# Shaping a minibinder for an NADP-dependent oxidoreductase domain-containing protein

The surface this binder covers is made mostly of loops and helices, and it includes a glycine-containing nook, an acidic patch and a stretch rich in aromatic and other nonpolar side chains. It belongs to the target, an NADP-dependent oxidoreductase domain-containing protein.

Target sequence: MKYRVLGKTGVKVSEVGFGAWAIGGNAHGNSYGPTDDKSSLEAVKKALDLGCTFFDTADAYGHGHSEEILGKALAGRRDEVVIATKVGGDFYHGAPRMNFTLEYILFALQKSLDRLQTDHVDLYQLHNPPSHLIKNPRIFQFLDDLKKTKKIHHYGISIHDPAEGILAMKSGRPSTIQVVYNILRQEAKNELFGLAKANKVAIIAREPLANGFLTGKHKPEETFPEGDIRHNFPRKYIAGMAQAAEKLRFLEHRGRTLAQAAIRFALDNPDVSTTIPGAKTPEQVQENLQASELPPLTGEDLMRIRHLRESSFE

The starting minibinder, 70 residues long: MRSHFENPEEAIEAFKQDASPRERRTLEKLLKDEDMSRALRKALKKALPQGADALRDILYMFVGMIEFLQ

Predicted structure:
Amino acid sequence: MKYRVLGKTGVKVSEVGFGAWAIGGNAHGNSYGPTDDKSSLEAVKKALDLGCTFFDTADAYGHGHSEEILGKALAGRRDEVVIATKVGGDFYHGAPRMNFTLEYILFALQKSLDRLQTDHVDLYQLHNPPSHLIKNPRIFQFLDDLKKTKKIHHYGISIHDPAEGILAMKSGRPSTIQVVYNILRQEAKNELFGLAKANKVAIIAREPLANGFLTGKHKPEETFPEGDIRHNFPRKYIAGMAQAAEKLRFLEHRGRTLAQAAIRFALDNPDVSTTIPGAKTPEQVQENLQASELPPLTGEDLMRIRHLRESSFE
Amino acid sequence: MRSHFENPEEAIEAFKQDASPRERRTLEKLLKDEDMSRALRKALKKALPQGADALRDILYMFVGMIEFLQ
């Protein structure tokens, strides 16, 4: 396992982290299908044994379930890891809603610490906040004050649009920005990554496997069960993603899987501090983390990826 | 900001108000595509009980889908 510095924090993290979205379960929707808690615990422990030190979760994942699994699995090894969680998905007060009030953040932080079985998190992230909140420096001033309690060491932001990351760096001083970056979704590198580097803000590249399609295991006619986020994906999109993955099979060489190549693509951008593929089983963890030991994608690989992207993977 | 929507159209309209110009144009393209529009509304309708945060995540996801398909 290779390690990178998490921007201006000076914290070293494994360049392949653990995306704990996959272990939240399907009891509350918004998952990649059913999970097994025993398998999830084994997956987290396997990741730690293989040198993974960066664990990304959120309180919204399984309404605390993902955090509970991490807390159990990492018990007695807290000092070996960097725990990142998120706030903003309020599931405590009836139907799930967005809540970024200062009072709510204080409440939710303590609940996250309890589930994680720790007195602090290394990184506390605003979970996909709306743009009008990001424009207001007050939320970032509050997070700066919250750092003084030592209950959070650093704060960051998870975003949908790369422009929101640029806005966050104008309005506050986040240590990290988490954004989608993969072979099929490269928009974040156009402007955000350069500005983040200039400001010593770490990039966390989420979804390196593009909803699992970059594993290459899904056919154009694939169907997903109820409770899986992909169940309601348009047939045109499922087919397009599966066909794009088939055209990327040339990346499967020298014992490298397509999933490992997709993770390498994120890692081969030097502006990425860590990428967080999800895993539900120890076997998936081993495959994902092995990507750190593989050589970079070749210039030919990158040129062929660019050619396919210019043709919209047709 | 609304924490609850009664139907998919309210969630779509609220998203447009907060979206970037690029996201708004992309969503408008999506809404003109019969297959994408039908799938979006089905997903939003199913997620109405899950509240505004879930509906917003669905809308962002579909915007990404249409951007890939372009």

All structures and outcomes here are computed, and none is confirmed by experiment. Each candidate makes one swap in the parent, the best design at that point, and is compared with it.

## 1. S20D

Binder S20, in a loop, hydrogen-bonds to target D161. Does predicted binding rise after S20D?

No, it falls, and the parent stays. The candidate cannot be placed reliably on the target, so its contacts are unknown. A plausible cause is that a carboxylate repels D161 where the serine hydroxyl pairs with it.

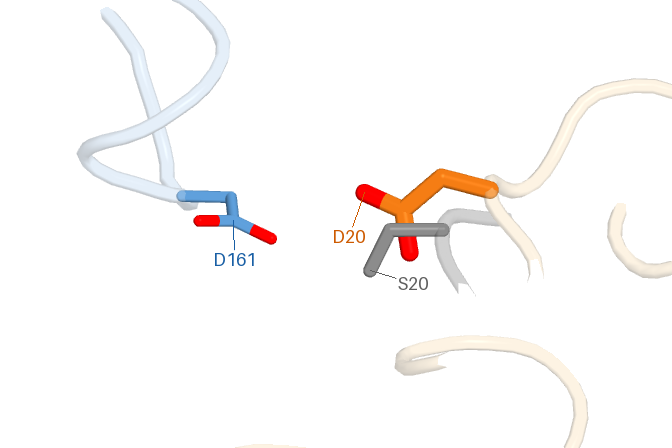
S20D near target D161, with the old side chain in gray, the new one in orange and the target in blue. These views use one predicted model apiece and draw its polar contacts as dashes; the discussion ignores those that don't recur across predictions.

## 2. D53L

Binder D53, in helix 4, only grazes target G89, R97 and M98. Should D53L take priority when choosing binders to make?

Yes, predicted binding rises sharply, and this candidate becomes the parent. L53 rests against target H127 and N128, while binder S3 and D18 gain hydrogen bonds to the target backbone. Leucine probably fills a nook where aspartate would have to shed water for little return.

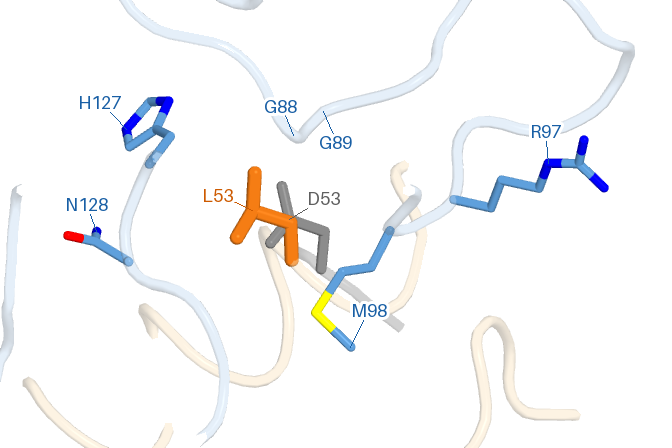
D53L among target G88, G89, R97, M98, H127 and N128.

## 3. L53S

Binder L53 now lies against target H127 and N128. How does L53S change binding?

It erodes predicted binding badly, so leucine stays. Serine makes only glancing contact with target G89, P96, R97 and M98, and binder S3 loses its backbone bond to M98. Since neutral serine also fares poorly, leucine's advantage seems to involve nonpolar bulk as well as any benefit from removing charge.

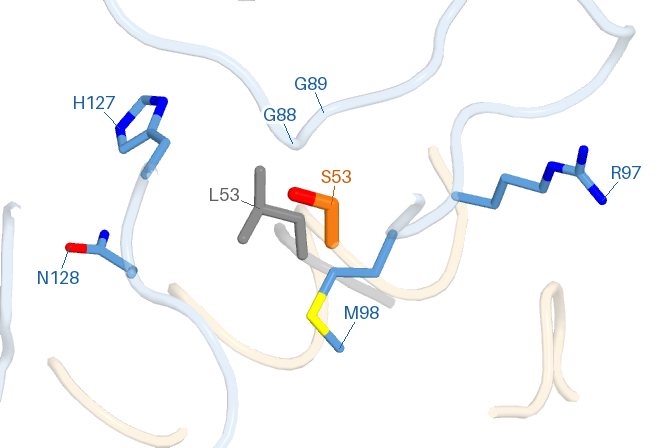
L53S with target G88, G89, R97, M98, H127 and N128.

## 4. M65Q

Binder M65, in helix 4, sits against target F233, P234 and Y237. Can the M65Q candidate out-bind the parent?

Yes, it is predicted to, and the swap is carried forward. Q65 keeps contact with F233 and Y237 but leaves P234, and distant contacts around target S131 rearrange. A polar tip may suit a partly exposed position, though the contacts do not clearly explain the gain.

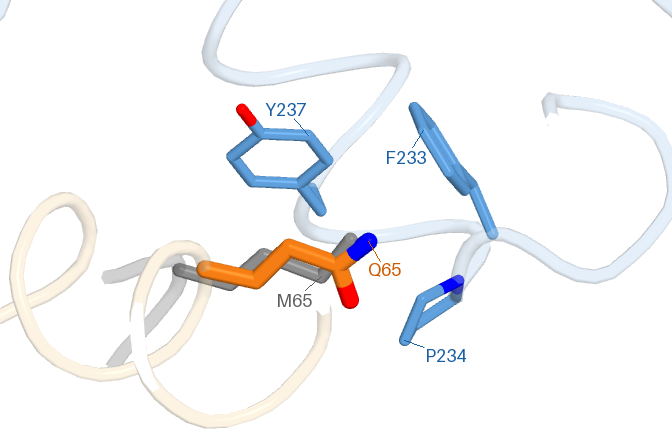
M65Q beside target F233, P234 and Y237.

## 5. L53Y

In this parent, binder L53 touches target G89, P96 and R97 and shares a backbone hydrogen bond with P96. How is binding affected by L53Y?

Hardly at all in the prediction, so leucine remains. Tyrosine keeps those contacts, adds target G88 and M98, and hydrogen-bonds to H127. The nook appears to accept either large, mostly nonpolar side chain, and the new bond may only repay the cost of burying a hydroxyl.

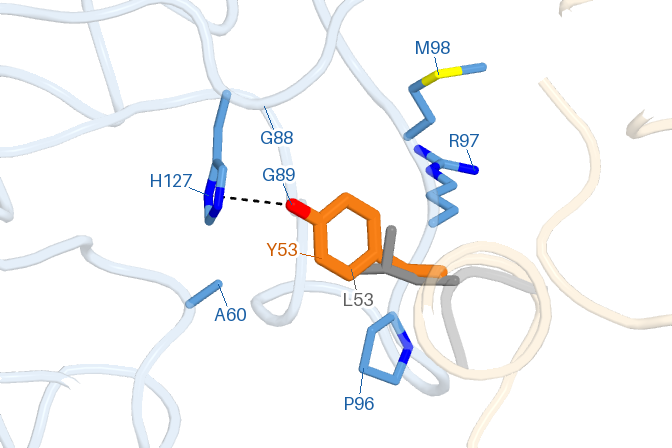
L53Y among target G88, G89, P96, R97, M98 and H127.

## 6. Q50F

Binder Q50, in helix 3, just brushes target A95 and P96. Does modelled binding rise after Q50F?

No, it falls steeply, and the swap is dropped. Phenylalanine reaches target H28 and G29, but binder S20 loses its hydrogen bonds to target S131 and D161. Accommodating the ring may shift the binder at the expense of polar contacts elsewhere.

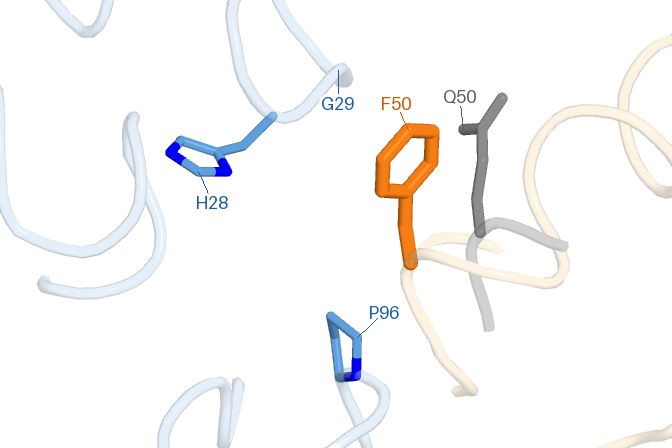
Q50F with target H28, G29 and P96.

## 7. R56M

Binder R56, in helix 4, leans on target M98 and hydrogen-bonds to the backbone of N128. Is R56M worth prioritizing?

No, expected binding drops greatly, and arginine stays. Methionine finds no lasting contact with the target, and binder D18 and S20 lose backbone bonds to target S131. Arginine's long reach and hydrogen-donating tip probably anchor this region in a way methionine cannot.

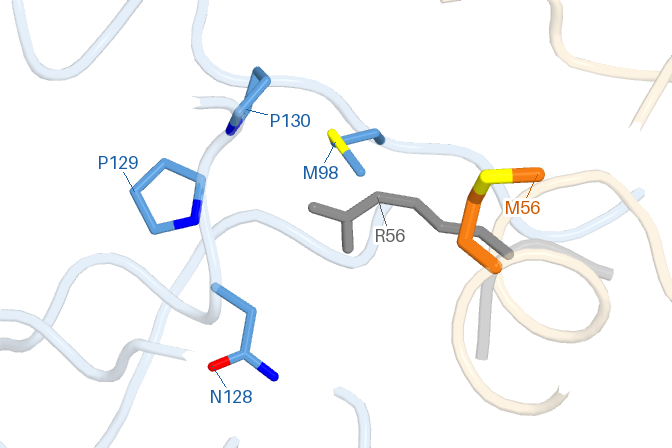
R56M near target M98, N128, P129 and P130.

## 8. H4Q

Binder H4, in the N-terminal loop, touches target A95. What does H4Q do to binding?

It leaves predicted binding about as it is, and the parent is kept. Glutamine touches A95 too, suggesting that this contact has no special need for a ring.

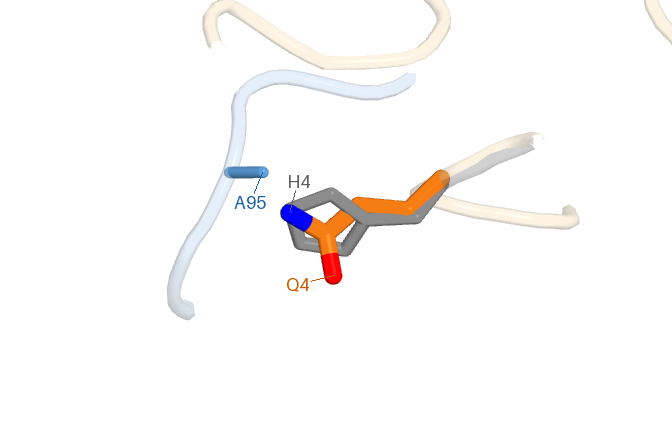
H4Q beside target A95.

## 9. E23K

Binder E23, in helix 2, lies against target D161, with its negative charge close to both D161 and E164. Can the E23K candidate out-bind the parent?

Yes, by prediction it can, and it becomes the parent. Lysine stays against D161 and forms a salt bridge with target E187, while contacts at the binder's N-terminus also shift. The likely reason is that reversing the charge turns repulsion from the acidic patch into attraction.

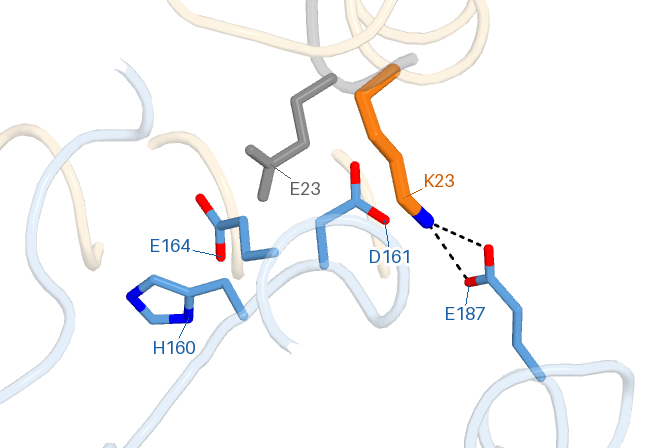
E23K with target H160, D161, E164 and E187.

## 10. D35E

Binder D35, in helix 3, makes only faint contact with target K236. How does binding respond to D35E?

Computed binding scarcely moves, so aspartate stays. The longer glutamate meets target P234 and K236 and hydrogen-bonds to the backbone of R235 and K236, while binder S3 loses its bond to target M98. That loss, or the cost of pinning down a flexible side chain, may cancel the gains.

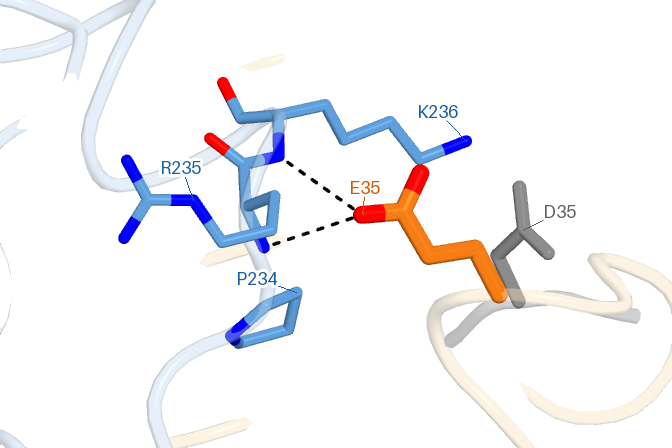
D35E near target P234, R235 and K236.

## 11. D18S

Binder D18, in helix 1, now nestles against target P130 and S131 and hydrogen-bonds to S131 and H132, though it lies near the like-charged E164. Does predicted binding rise after D18S?

No, it falls, and aspartate is retained. Serine only skims S131, and a salt bridge gained between binder E67 and target R185 does not compensate. The carboxylate's hydrogen bonds probably outweigh any repulsion from E164.

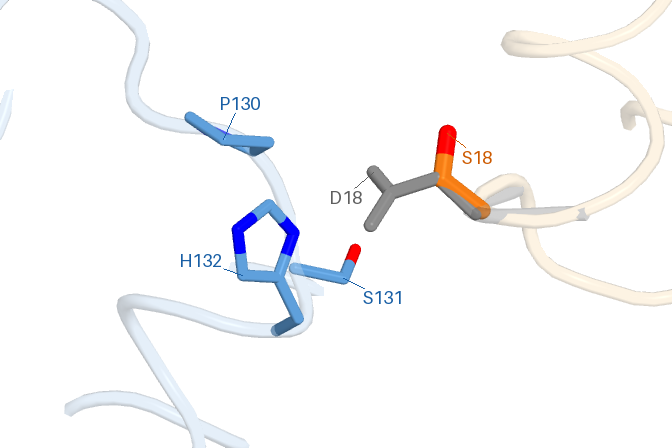
D18S beside target P130, S131 and H132.

## 12. S3D

Binder S3, in the N-terminal loop, touches target R97 and shares a backbone hydrogen bond with M98. Does S3D deserve priority?

Not particularly, as predicted binding is about level, and the parent stays. Aspartate touches R97 without forming a salt bridge. The M98 bond and some other contacts disappear, perhaps offset by new links from binder H4 to target P96 and from binder E67 to target R185.

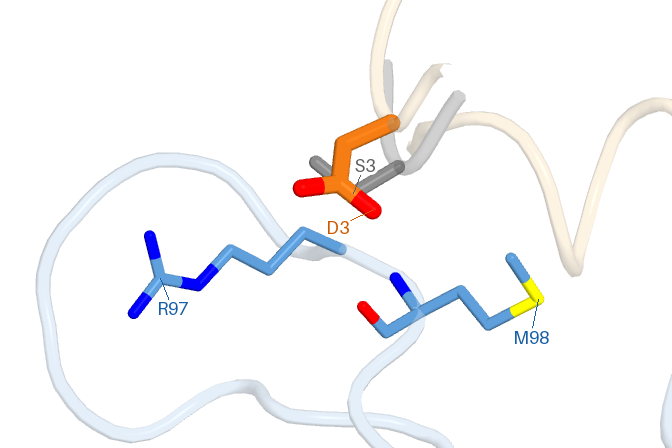
S3D with target R97 and M98.

## 13. S3H

Binder S3 still rests on target R97 and bonds to the M98 backbone. How does S3H change binding?

It leaves modelled binding much the same, so serine is kept. Histidine holds the R97 contact and loses the backbone bond, while binder E67 again pairs with target R185. With three quite different residues tied, this side chain seems to matter little.

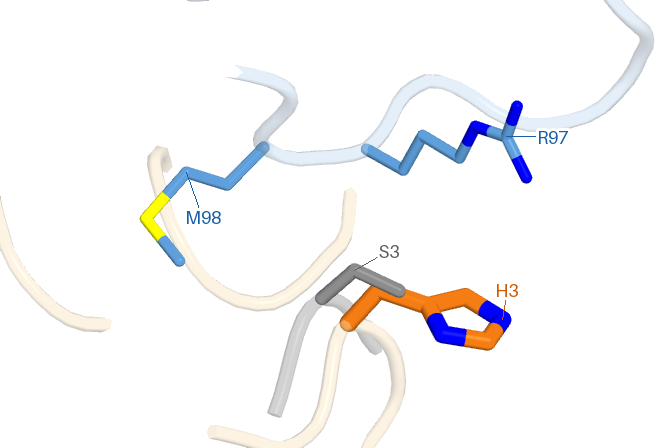
S3H with target R97 and M98.

## 14. P49L

Binder P49, in helix 3, scarcely reaches target A95 and P96. Can the P49L candidate out-bind the parent?

No, it is predicted to fall short, and proline stays. Leucine makes the same marginal contacts, so these do not explain the loss. Proline may help shape the turn into helix 4.

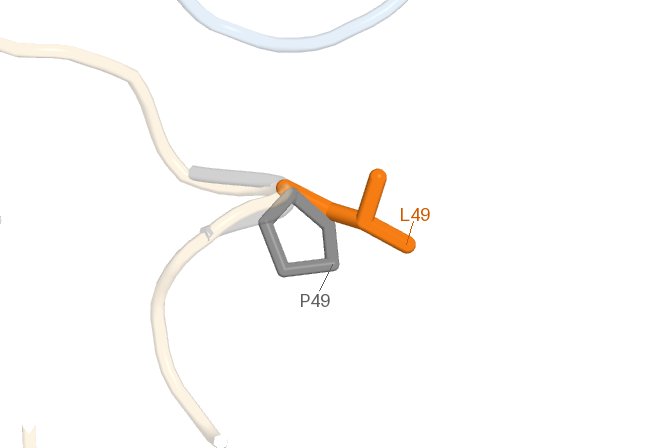
P49L, with no target residue close enough to be drawn.

## The resulting design

The best design overall carries D53L, M65Q and E23K. It is predicted to bind far better than the start, and its interface is modelled with confidence.

Its sequence: MRSHFENPEEAIEAFKQDASPRKRRTLEKLLKDEDMSRALRKALKKALPQGALALRDILYMFVGQIEFLQ

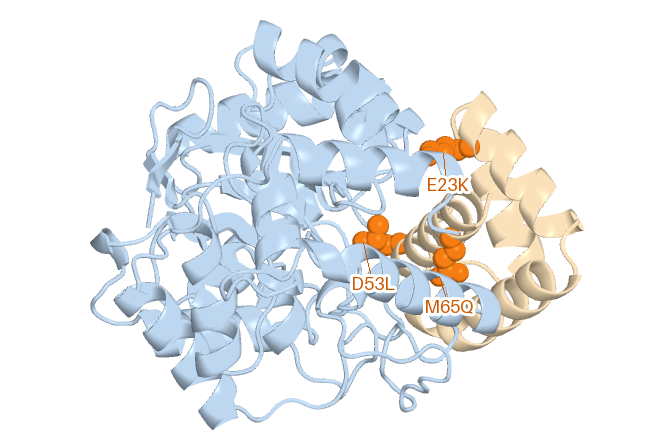
The whole final complex, with the target in pale blue, the binder in pale orange and the side chains that differ from the start as orange spheres.

## What does this target want from a binder?

The predictions favor an interface built around binder helix 4, with leucine or tyrosine at 53 for the nook near target M98 and N128, arginine at 56 to reach the target backbone, and glutamine over methionine at 65. Binder M61, F62, F68 and L69 cover the nonpolar stretch around target F233 and Y237, though no swap tests them.

Facing the target's acidic D161, E164 and E187, the predictions favor lysine at binder position 23 and neutral serine at 20. Aspartate is nonetheless preferred to serine at binder position 18, where target S131 and H132 offer hydrogen bonds. Binder positions 3, 4 and 35 tolerate the swaps tried, and added contacts alone do not ensure a predicted gain.

On the binder, the predictions argue against acidic residues at 20 or 23, small polar ones at 53, phenylalanine at 50, methionine at 56 and leucine in place of proline at 49.